# Side-chain changes in a minibinder against a Rap1a immunity protein domain

The target is a Rap1a immunity protein domain-containing protein from Alphaproteobacteria.

Target sequence: MRVRSFGFLTGAALLLASPAVGAAELKAGPLFVICSATNERIVSSCHAFTEGFVLGLAGAGAICPPPDAYKDVVKDLVRLPRAEIGDKSVAELLVPRLRVRYPCSGV

Starting minibinder, 88 residues: SFYAIIKELKYLLVQFLIEEGIEPFEALDEIKDEKMYEEYKELVRKYGEKTGDEEEKENLLVAIDMVHEFSDDELEYFKKKAKELLAQ

Predicted complex (target, then binder):
Amino acid sequence: MRVRSFGFLTGAALLLASPAVGAAELKAGPLFVICSATNERIVSSCHAFTEGFVLGLAGAGAICPPPDAYKDVVKDLVRLPRAEIGDKSVAELLVPRLRVRYPCSGV
Amino acid sequence: SFYAIIKELKYLLVQFLIEEGIEPFEALDEIKDEKMYEEYKELVRKYGEKTGDEEEKENLLVAIDMVHEFSDDELEYFKKKAKELLAQ
């Protein structure tokens, strides 16, 4: 019998710290793979991570994104050639791109 | 959470490898090799054809792609967690 179910723990626990603050620097490759998935729960985790990353940069004053900018960020991420992703961290890949796209150009 | 999804994908892949009679630590290292990576994906596709479980097939393919993209540190952490799964 090889019946398997892909069970998720659907906890609403907000006790965990933001994934943007962590021990090891997250590589962009695994994020690219997760964001490119078709499974709704997997893709939702990508959106939540990316939203937190964008909001963290905005809160620090590094970028000035419109609401829901993370949706466009994910859309652009999944279209990148793997050569551009390489072995970069999420920060190395995204921060320069987000600074260009969402500048705080007030004067 | 994002990290909870990564954990579920790790365990799904390890359990699949064990059921296929494949030693998981060797397989995880082999997934980094471009030729073996494609062979493992083909194994999962054949599994999906036999079972008709398209969702499990797609999740296993995501797991293989994710491991293929791991840094050395991420792979070693994943192998440590796989050892915990195999301990009885």

The site combines a largely hydrophobic helical surface (target Pro30, Leu31, Val33, Ile34, Ile42, Ser45 and Phe49) with loops bearing target Leu26, Lys27, Ala37 and Asn39. The binder meets it mainly through helix 1 (Phe2, Ile5, Leu9) and helix 4 (Glu55, Asn59, Val62, Asp65, Glu69).

Every structure and binding outcome here comes from computation, not experiment. Each variant is compared with its parent, the best design so far. Residues belong to the binder unless marked as the target's.

## Glutamate 20 to tyrosine

With glutamate 20 changed to tyrosine, predicted binding is unaffected. Neither side chain keeps a contact with the target from this helix 1 position, and the parent stays.

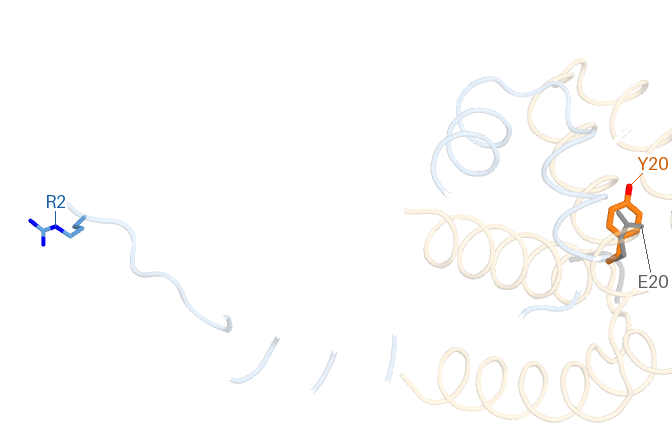
Glutamate 20 to tyrosine near target Arg2, with the old side chain gray, the new one orange and the target blue. Only one of the repeated predictions is pictured each time, with dashes for its possible hydrogen bonds; the description keeps to bonds found in a majority of the models.

## Valine 62 to glycine

If valine 62 becomes glycine, engagement is expected to be severely impaired. The valine, in helix 4, rests against target Ala37, whereas the variant cannot be placed on the target with confidence. Glycine removes a nonpolar side chain and may also loosen the helix. Valine is retained.

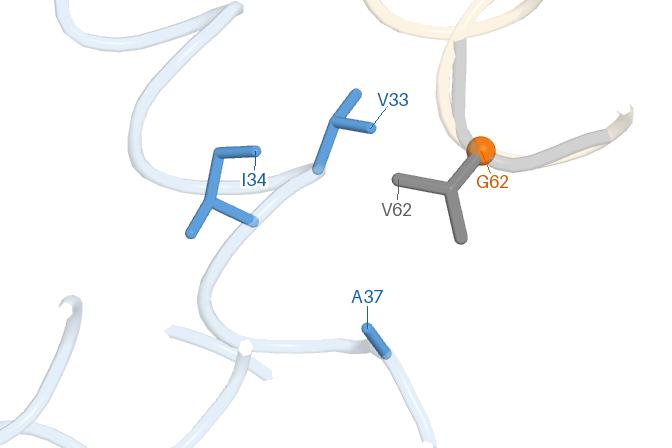
Valine 62 to glycine, overlaid on the parent's pose, with target Val33, Ile34 and Ala37.

## Isoleucine 6 to methionine

According to the prediction, the isoleucine 6 to methionine variant binds far better than the parent. Ile6, in helix 1, has no stable partner, while Met6 just grazes target Pro30. The longer, flexible chain may reach the surface more easily, though so light a touch hardly explains the size of the gain. This variant becomes the parent.

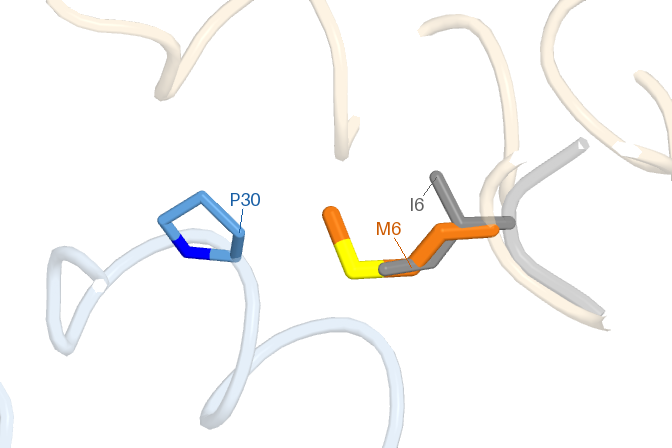
Isoleucine 6 to methionine beside target Pro30.

## Phenylalanine 2 to isoleucine

Modelled with phenylalanine 2 changed to isoleucine, the binder outperforms the parent. The helix 1 ring lies against target Leu26, Leu31, Ile34, Ser45 and Phe49. Isoleucine keeps the last three, and Met6 now settles against target Ile34. A compact aliphatic group may let the helix seat better. The change is carried forward.

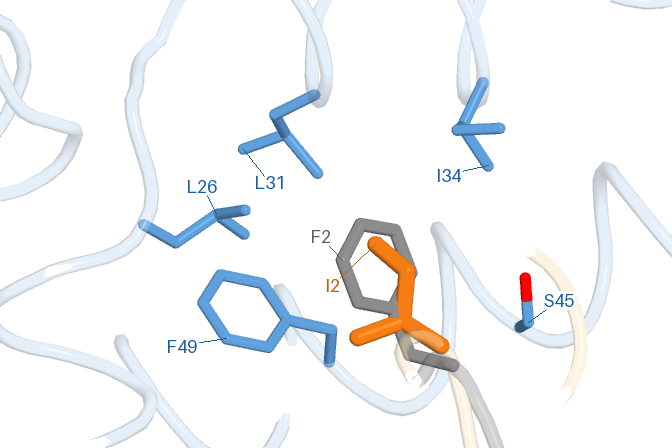
Phenylalanine 2 to isoleucine, with the parent overlaid on the new pose, among target Leu26, Leu31, Ile34, Ser45 and Phe49.

## Glutamine 15 to asparagine, asparagine 59 to aspartate, glutamate 69 to alanine

The model suggests that these three changes together do not affect recognition. Position 15, in helix 1, stays out of contact. In helix 4, Asp59 preserves the hydrogen bond to target Asn39, while Ala69 still meets target Gly29 but gives up target Pro30 and a salt bridge to target Arg82. None is adopted.

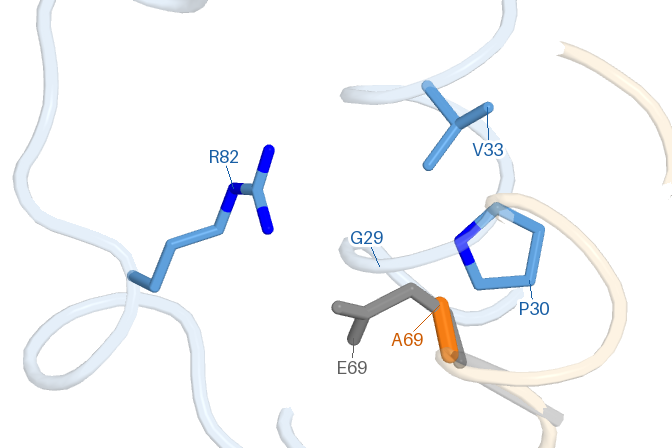
Glutamate 69 to alanine with target Gly29, Pro30, Val33 and Arg82.

## Lysine 7 to isoleucine

For lysine 7 to isoleucine, the computed call is worse binding. Lys7, in helix 1, has no lasting contact. Isoleucine touches target Ala17, and the binder shifts position. The added hydrophobic group may favor a poorer orientation, so a new contact need not be a gain. Lysine stays.

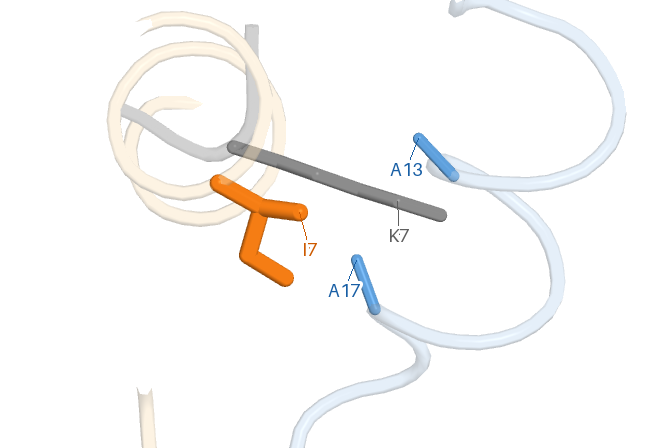
Lysine 7 to isoleucine, with the parent overlaid on the new pose, near target Ala13 and Ala17.

## Lysine 80 to arginine

With lysine 80 changed to arginine, modelled binding is about the same. The swap conserves positive charge at a helix 5 position away from the target. The parent is kept.

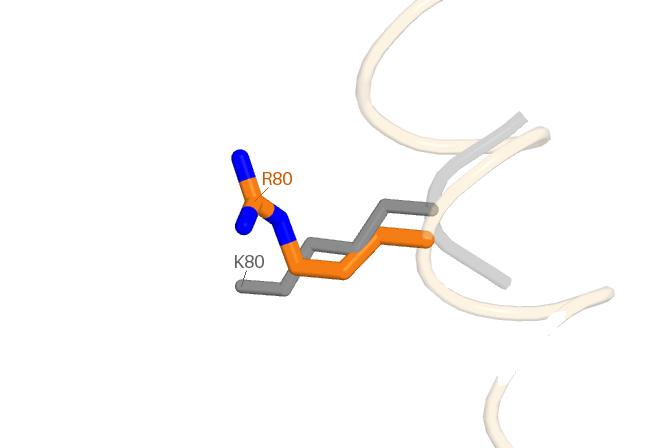
Lysine 80 to arginine, with no target residue close enough to draw.

## Lysine 10 to threonine, aspartate 73 to lysine, lysine 80 to arginine

If the binder takes on these three changes, its engagement is predicted to be enhanced. In helix 5, Asp73 has no partner, whereas Lys73 forms a salt bridge with target Glu25. Positions 10 and 80 remain out of contact. Elsewhere, Glu74 gains a hydrogen bond to the backbone of target Lys27, Met6 moves from target Ile34 to target Pro30, and Ile5 leaves target Arg41.

Reversing a negative charge near a target glutamate is a plausible cause, but neither Lys73 nor Thr10 is tested alone. All three changes pass into the new parent.

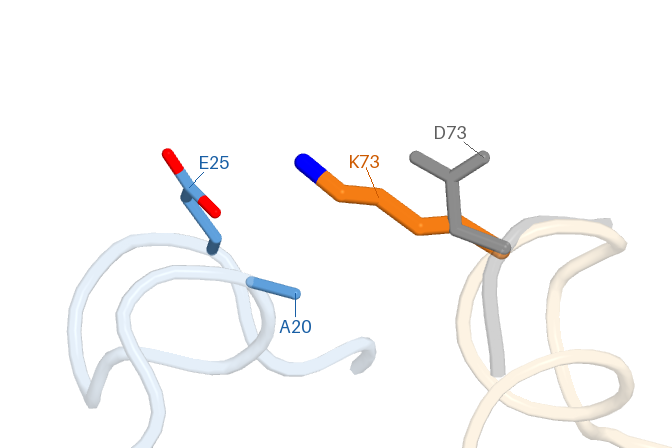
Aspartate 73 to lysine, with the parent overlaid on the new pose, near target Ala20 and Glu25.

## Isoleucine 5 to methionine, glutamine 15 to asparagine, glutamate 69 to alanine

According to the prediction, this triple variant binds much as the parent does. Met5 keeps isoleucine's contacts with target Ile42 and Ser45 and adds target Arg41, but Leu9 loses target Ile42. Ala69 remains against target Gly29 and Pro30 without the salt bridge, and position 15 again has no partner. Gains and losses may cancel, or each may be small. The parent stands.

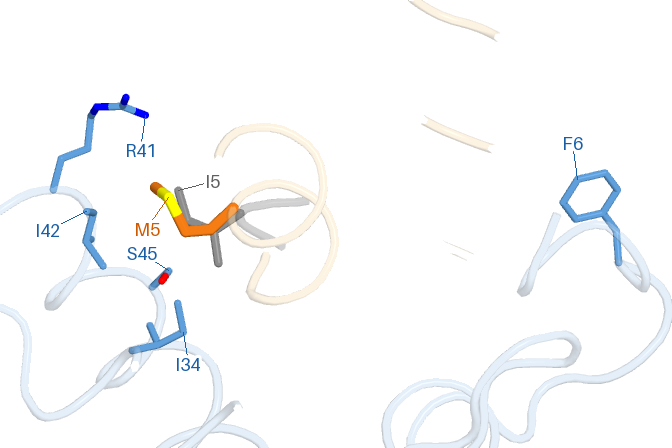
Isoleucine 5 to methionine with target Ile34, Arg41, Ile42 and Ser45.

## Isoleucine 2 to histidine

Modelled with isoleucine 2 changed to histidine, the binder underperforms the parent. Histidine keeps target Phe49 and reaches target Leu26, but loses target Ile34 and Ser45. Both rings tried here fare worse than isoleucine, suggesting that the patch prefers a branched aliphatic shape, and histidine's polarity may add a cost. Ile2 remains.

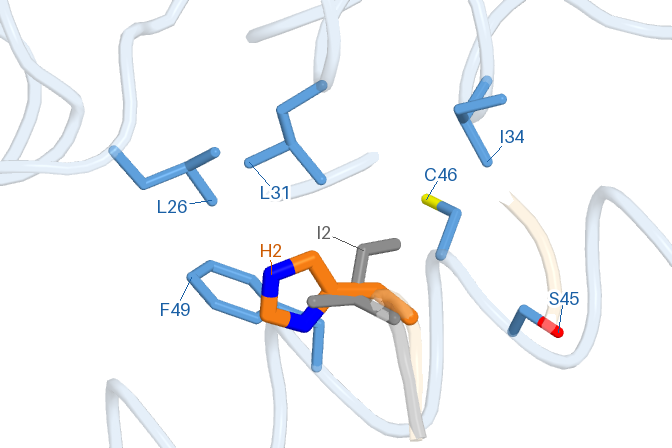
Isoleucine 2 to histidine among target Leu26, Ile34, Ser45 and Phe49.

## Tyrosine 3 to phenylalanine, glutamate 8 to arginine, valine 62 to methionine

The model suggests that this combination hinders recognition. In helix 1, Tyr3 lies against target Ser18 and Val21 and hydrogen-bonds to the backbone of target Gly22. Phenylalanine, lacking the hydroxyl, keeps only target Val21. Arg8 abolishes Glu8's salt bridge with target Arg41 and may repel that residue.

Met62 retains target Ala37 and extends to target Ile42. Meanwhile Ile2 loses target Ser45, Leu9 loses target Ile42, and Asn59 loses its bond to target Asn39. The longer chain could be crowding the interface, but the blame cannot be assigned to any one change. The variant is set aside.

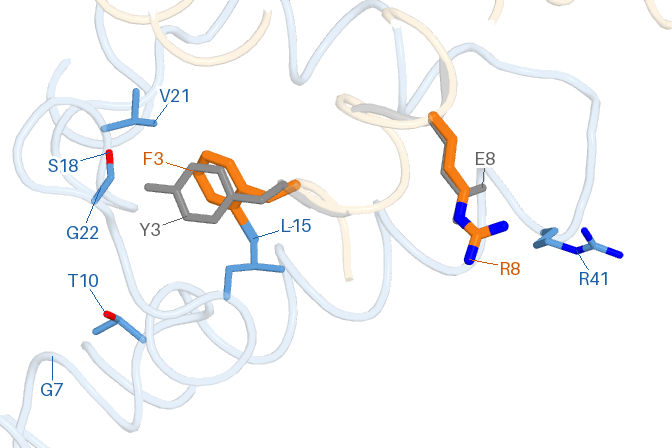
Tyrosine 3 to phenylalanine and glutamate 8 to arginine, with target Ser18, Val21, Gly22 and Arg41.

## Asparagine 59 to aspartate

For asparagine 59 to aspartate alone, the computed call is no difference. Either side chain can accept a hydrogen bond, and both pair with target Asn39. Glu55 loses its own bond to that residue, while Met6 regains target Ile34. Asparagine is kept.

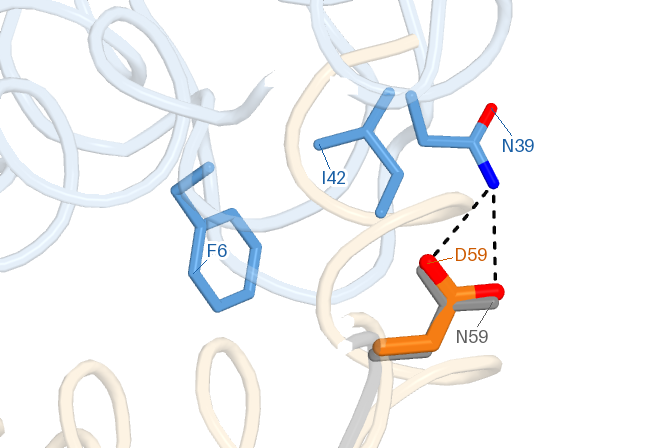
Asparagine 59 to aspartate with target Phe6, Asn39 and Ile42.

## Tyrosine 77 to histidine

With tyrosine 77 changed to histidine, predicted binding is essentially unaffected. Tyr77, in helix 5, leans on target Val21, while the smaller ring holds no contact. That packing appears to contribute little, and the parent stays.

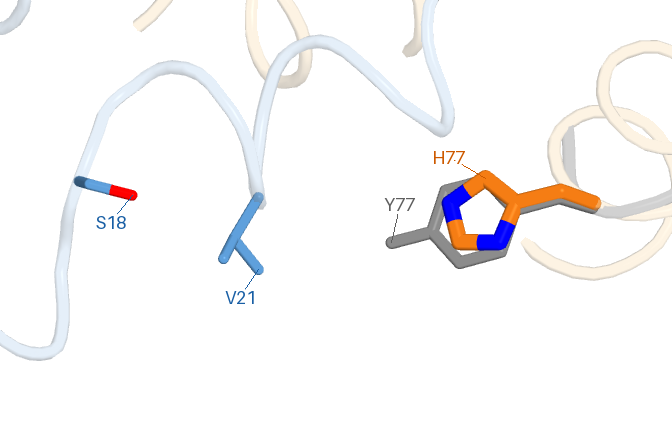
Tyrosine 77 to histidine near target Ser18 and Val21.

## Tyrosine 3 to asparagine

If tyrosine 3 becomes asparagine, engagement is expected to be preserved. Asn3 loses target Ser18 and Gly22 and only brushes target Val21, which Glu74 now contacts. The tyrosine's hydrogen bond thus seems dispensable, hinting that the earlier setback involving Phe3 owes more to Arg8 or Met62. Tyrosine is retained.

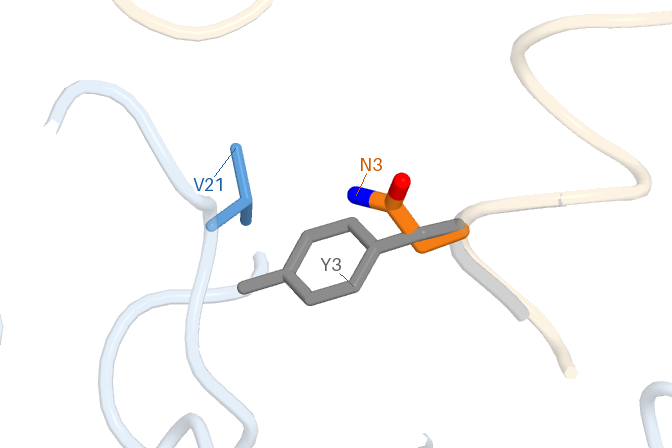
Tyrosine 3 to asparagine, with the parent overlaid on the new pose, beside target Val21.

## Glutamate 69 to alanine

According to the prediction, the glutamate 69 to alanine variant binds no differently from the parent. Contact with target Gly29 and Pro30 survives, the bridge to target Arg82 disappears, the binder shifts, and Met6 picks up target Ile34. As in both combinations containing Ala69, the bridge seems unnecessary, perhaps because pairing the charges barely repays their lost hydration. The change is not adopted.

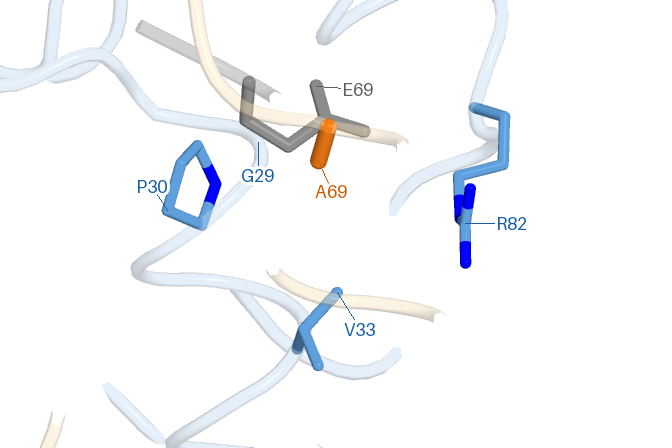
Glutamate 69 to alanine beside target Gly29, Pro30, Val33 and Arg82.

## Alanine 4 to methionine

Modelled with alanine 4 changed to methionine, the binder performs like the parent. Although its helix 1 neighbors touch the target, neither residue at position 4 does so consistently. Alanine stays.

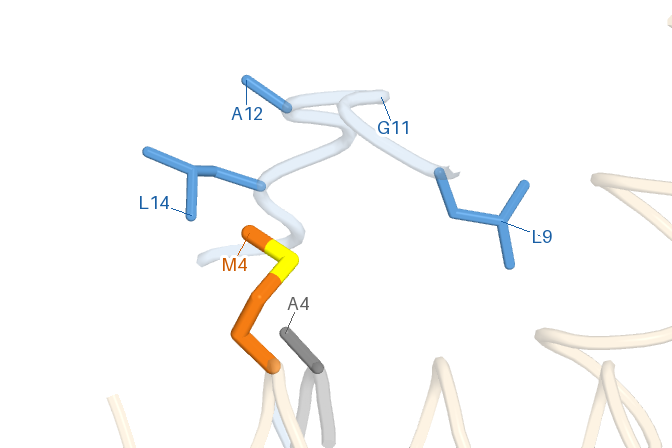
Alanine 4 to methionine with target Leu9, Gly11, Ala12 and Leu14.

## Tyrosine 47 to arginine, lysine 73 to alanine, glutamate 74 to methionine

The model suggests that these changes together leave recognition about the same. Position 47, in helix 3, has no contact either way. Ala73 forfeits the bridge to target Glu25. Met74 loses the backbone hydrogen bond to target Lys27 but still lies against that residue and adds target Leu26 and Pro30, while Met6 gains target Ile34. Nonpolar packing may compensate for the polar losses, or those bonds may matter little. The parent is kept.

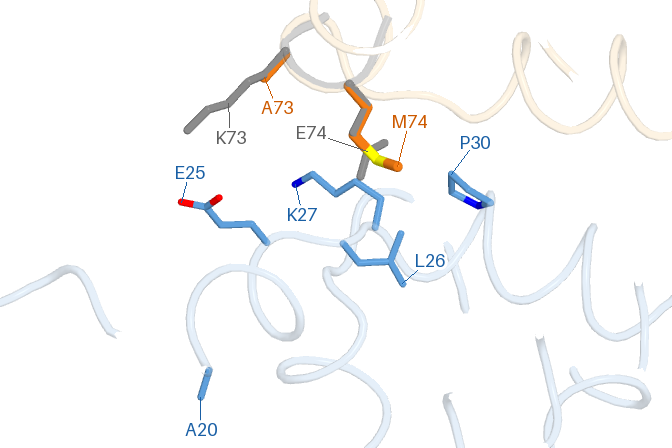
Glutamate 74 to methionine and lysine 73 to alanine, with target Glu25, Leu26, Lys27 and Pro30.

## The final design and what the target favors

Best design of the series: SIYAIMKELTYLLVQFLIEEGIEPFEALDEIKDEKMYEEYKELVRKYGEKTGDEEEKENLLVAIDMVHEFSDKELEYFKRKAKELLAQ

It differs from the start by Ile2, Met6, Thr10, Lys73 and Arg80. Its predicted binding is far better, and its interface is modelled with confidence.

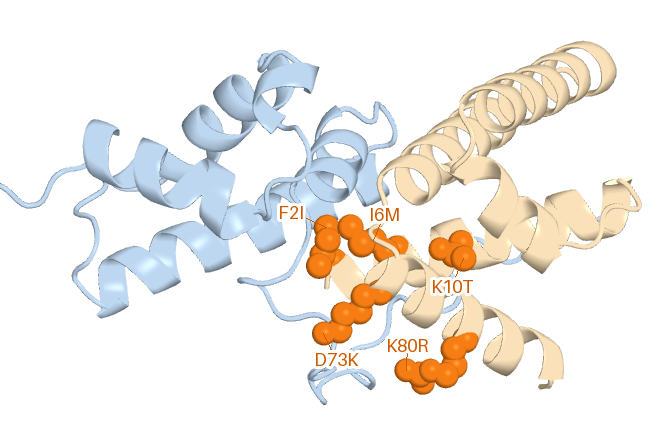
The final complex, with the target pale blue, the binder pale orange and side chains that differ from the start as orange spheres.

The predictions favor a nonpolar core with well-matched shapes: branched isoleucine at position 2 against target Ile34, Ser45 and Phe49, flexible methionine at 6 against target Leu26 and Pro30, and compact valine at 62 against target Ala37. Ile5 and Leu9 extend this surface over target Ile42.

Around the core, the favored design places an acid at 8 by target Arg41, a hydrogen-bonding group at 59 by target Asn39, and a base at 73 by target Glu25, although none is shown to be individually essential. Positions 3, 69 and 77 tolerate smaller side chains.

The predictions argue against glycine at 62, phenylalanine or histidine at 2, isoleucine at 7, and the combination of Phe3, Arg8 and Met62.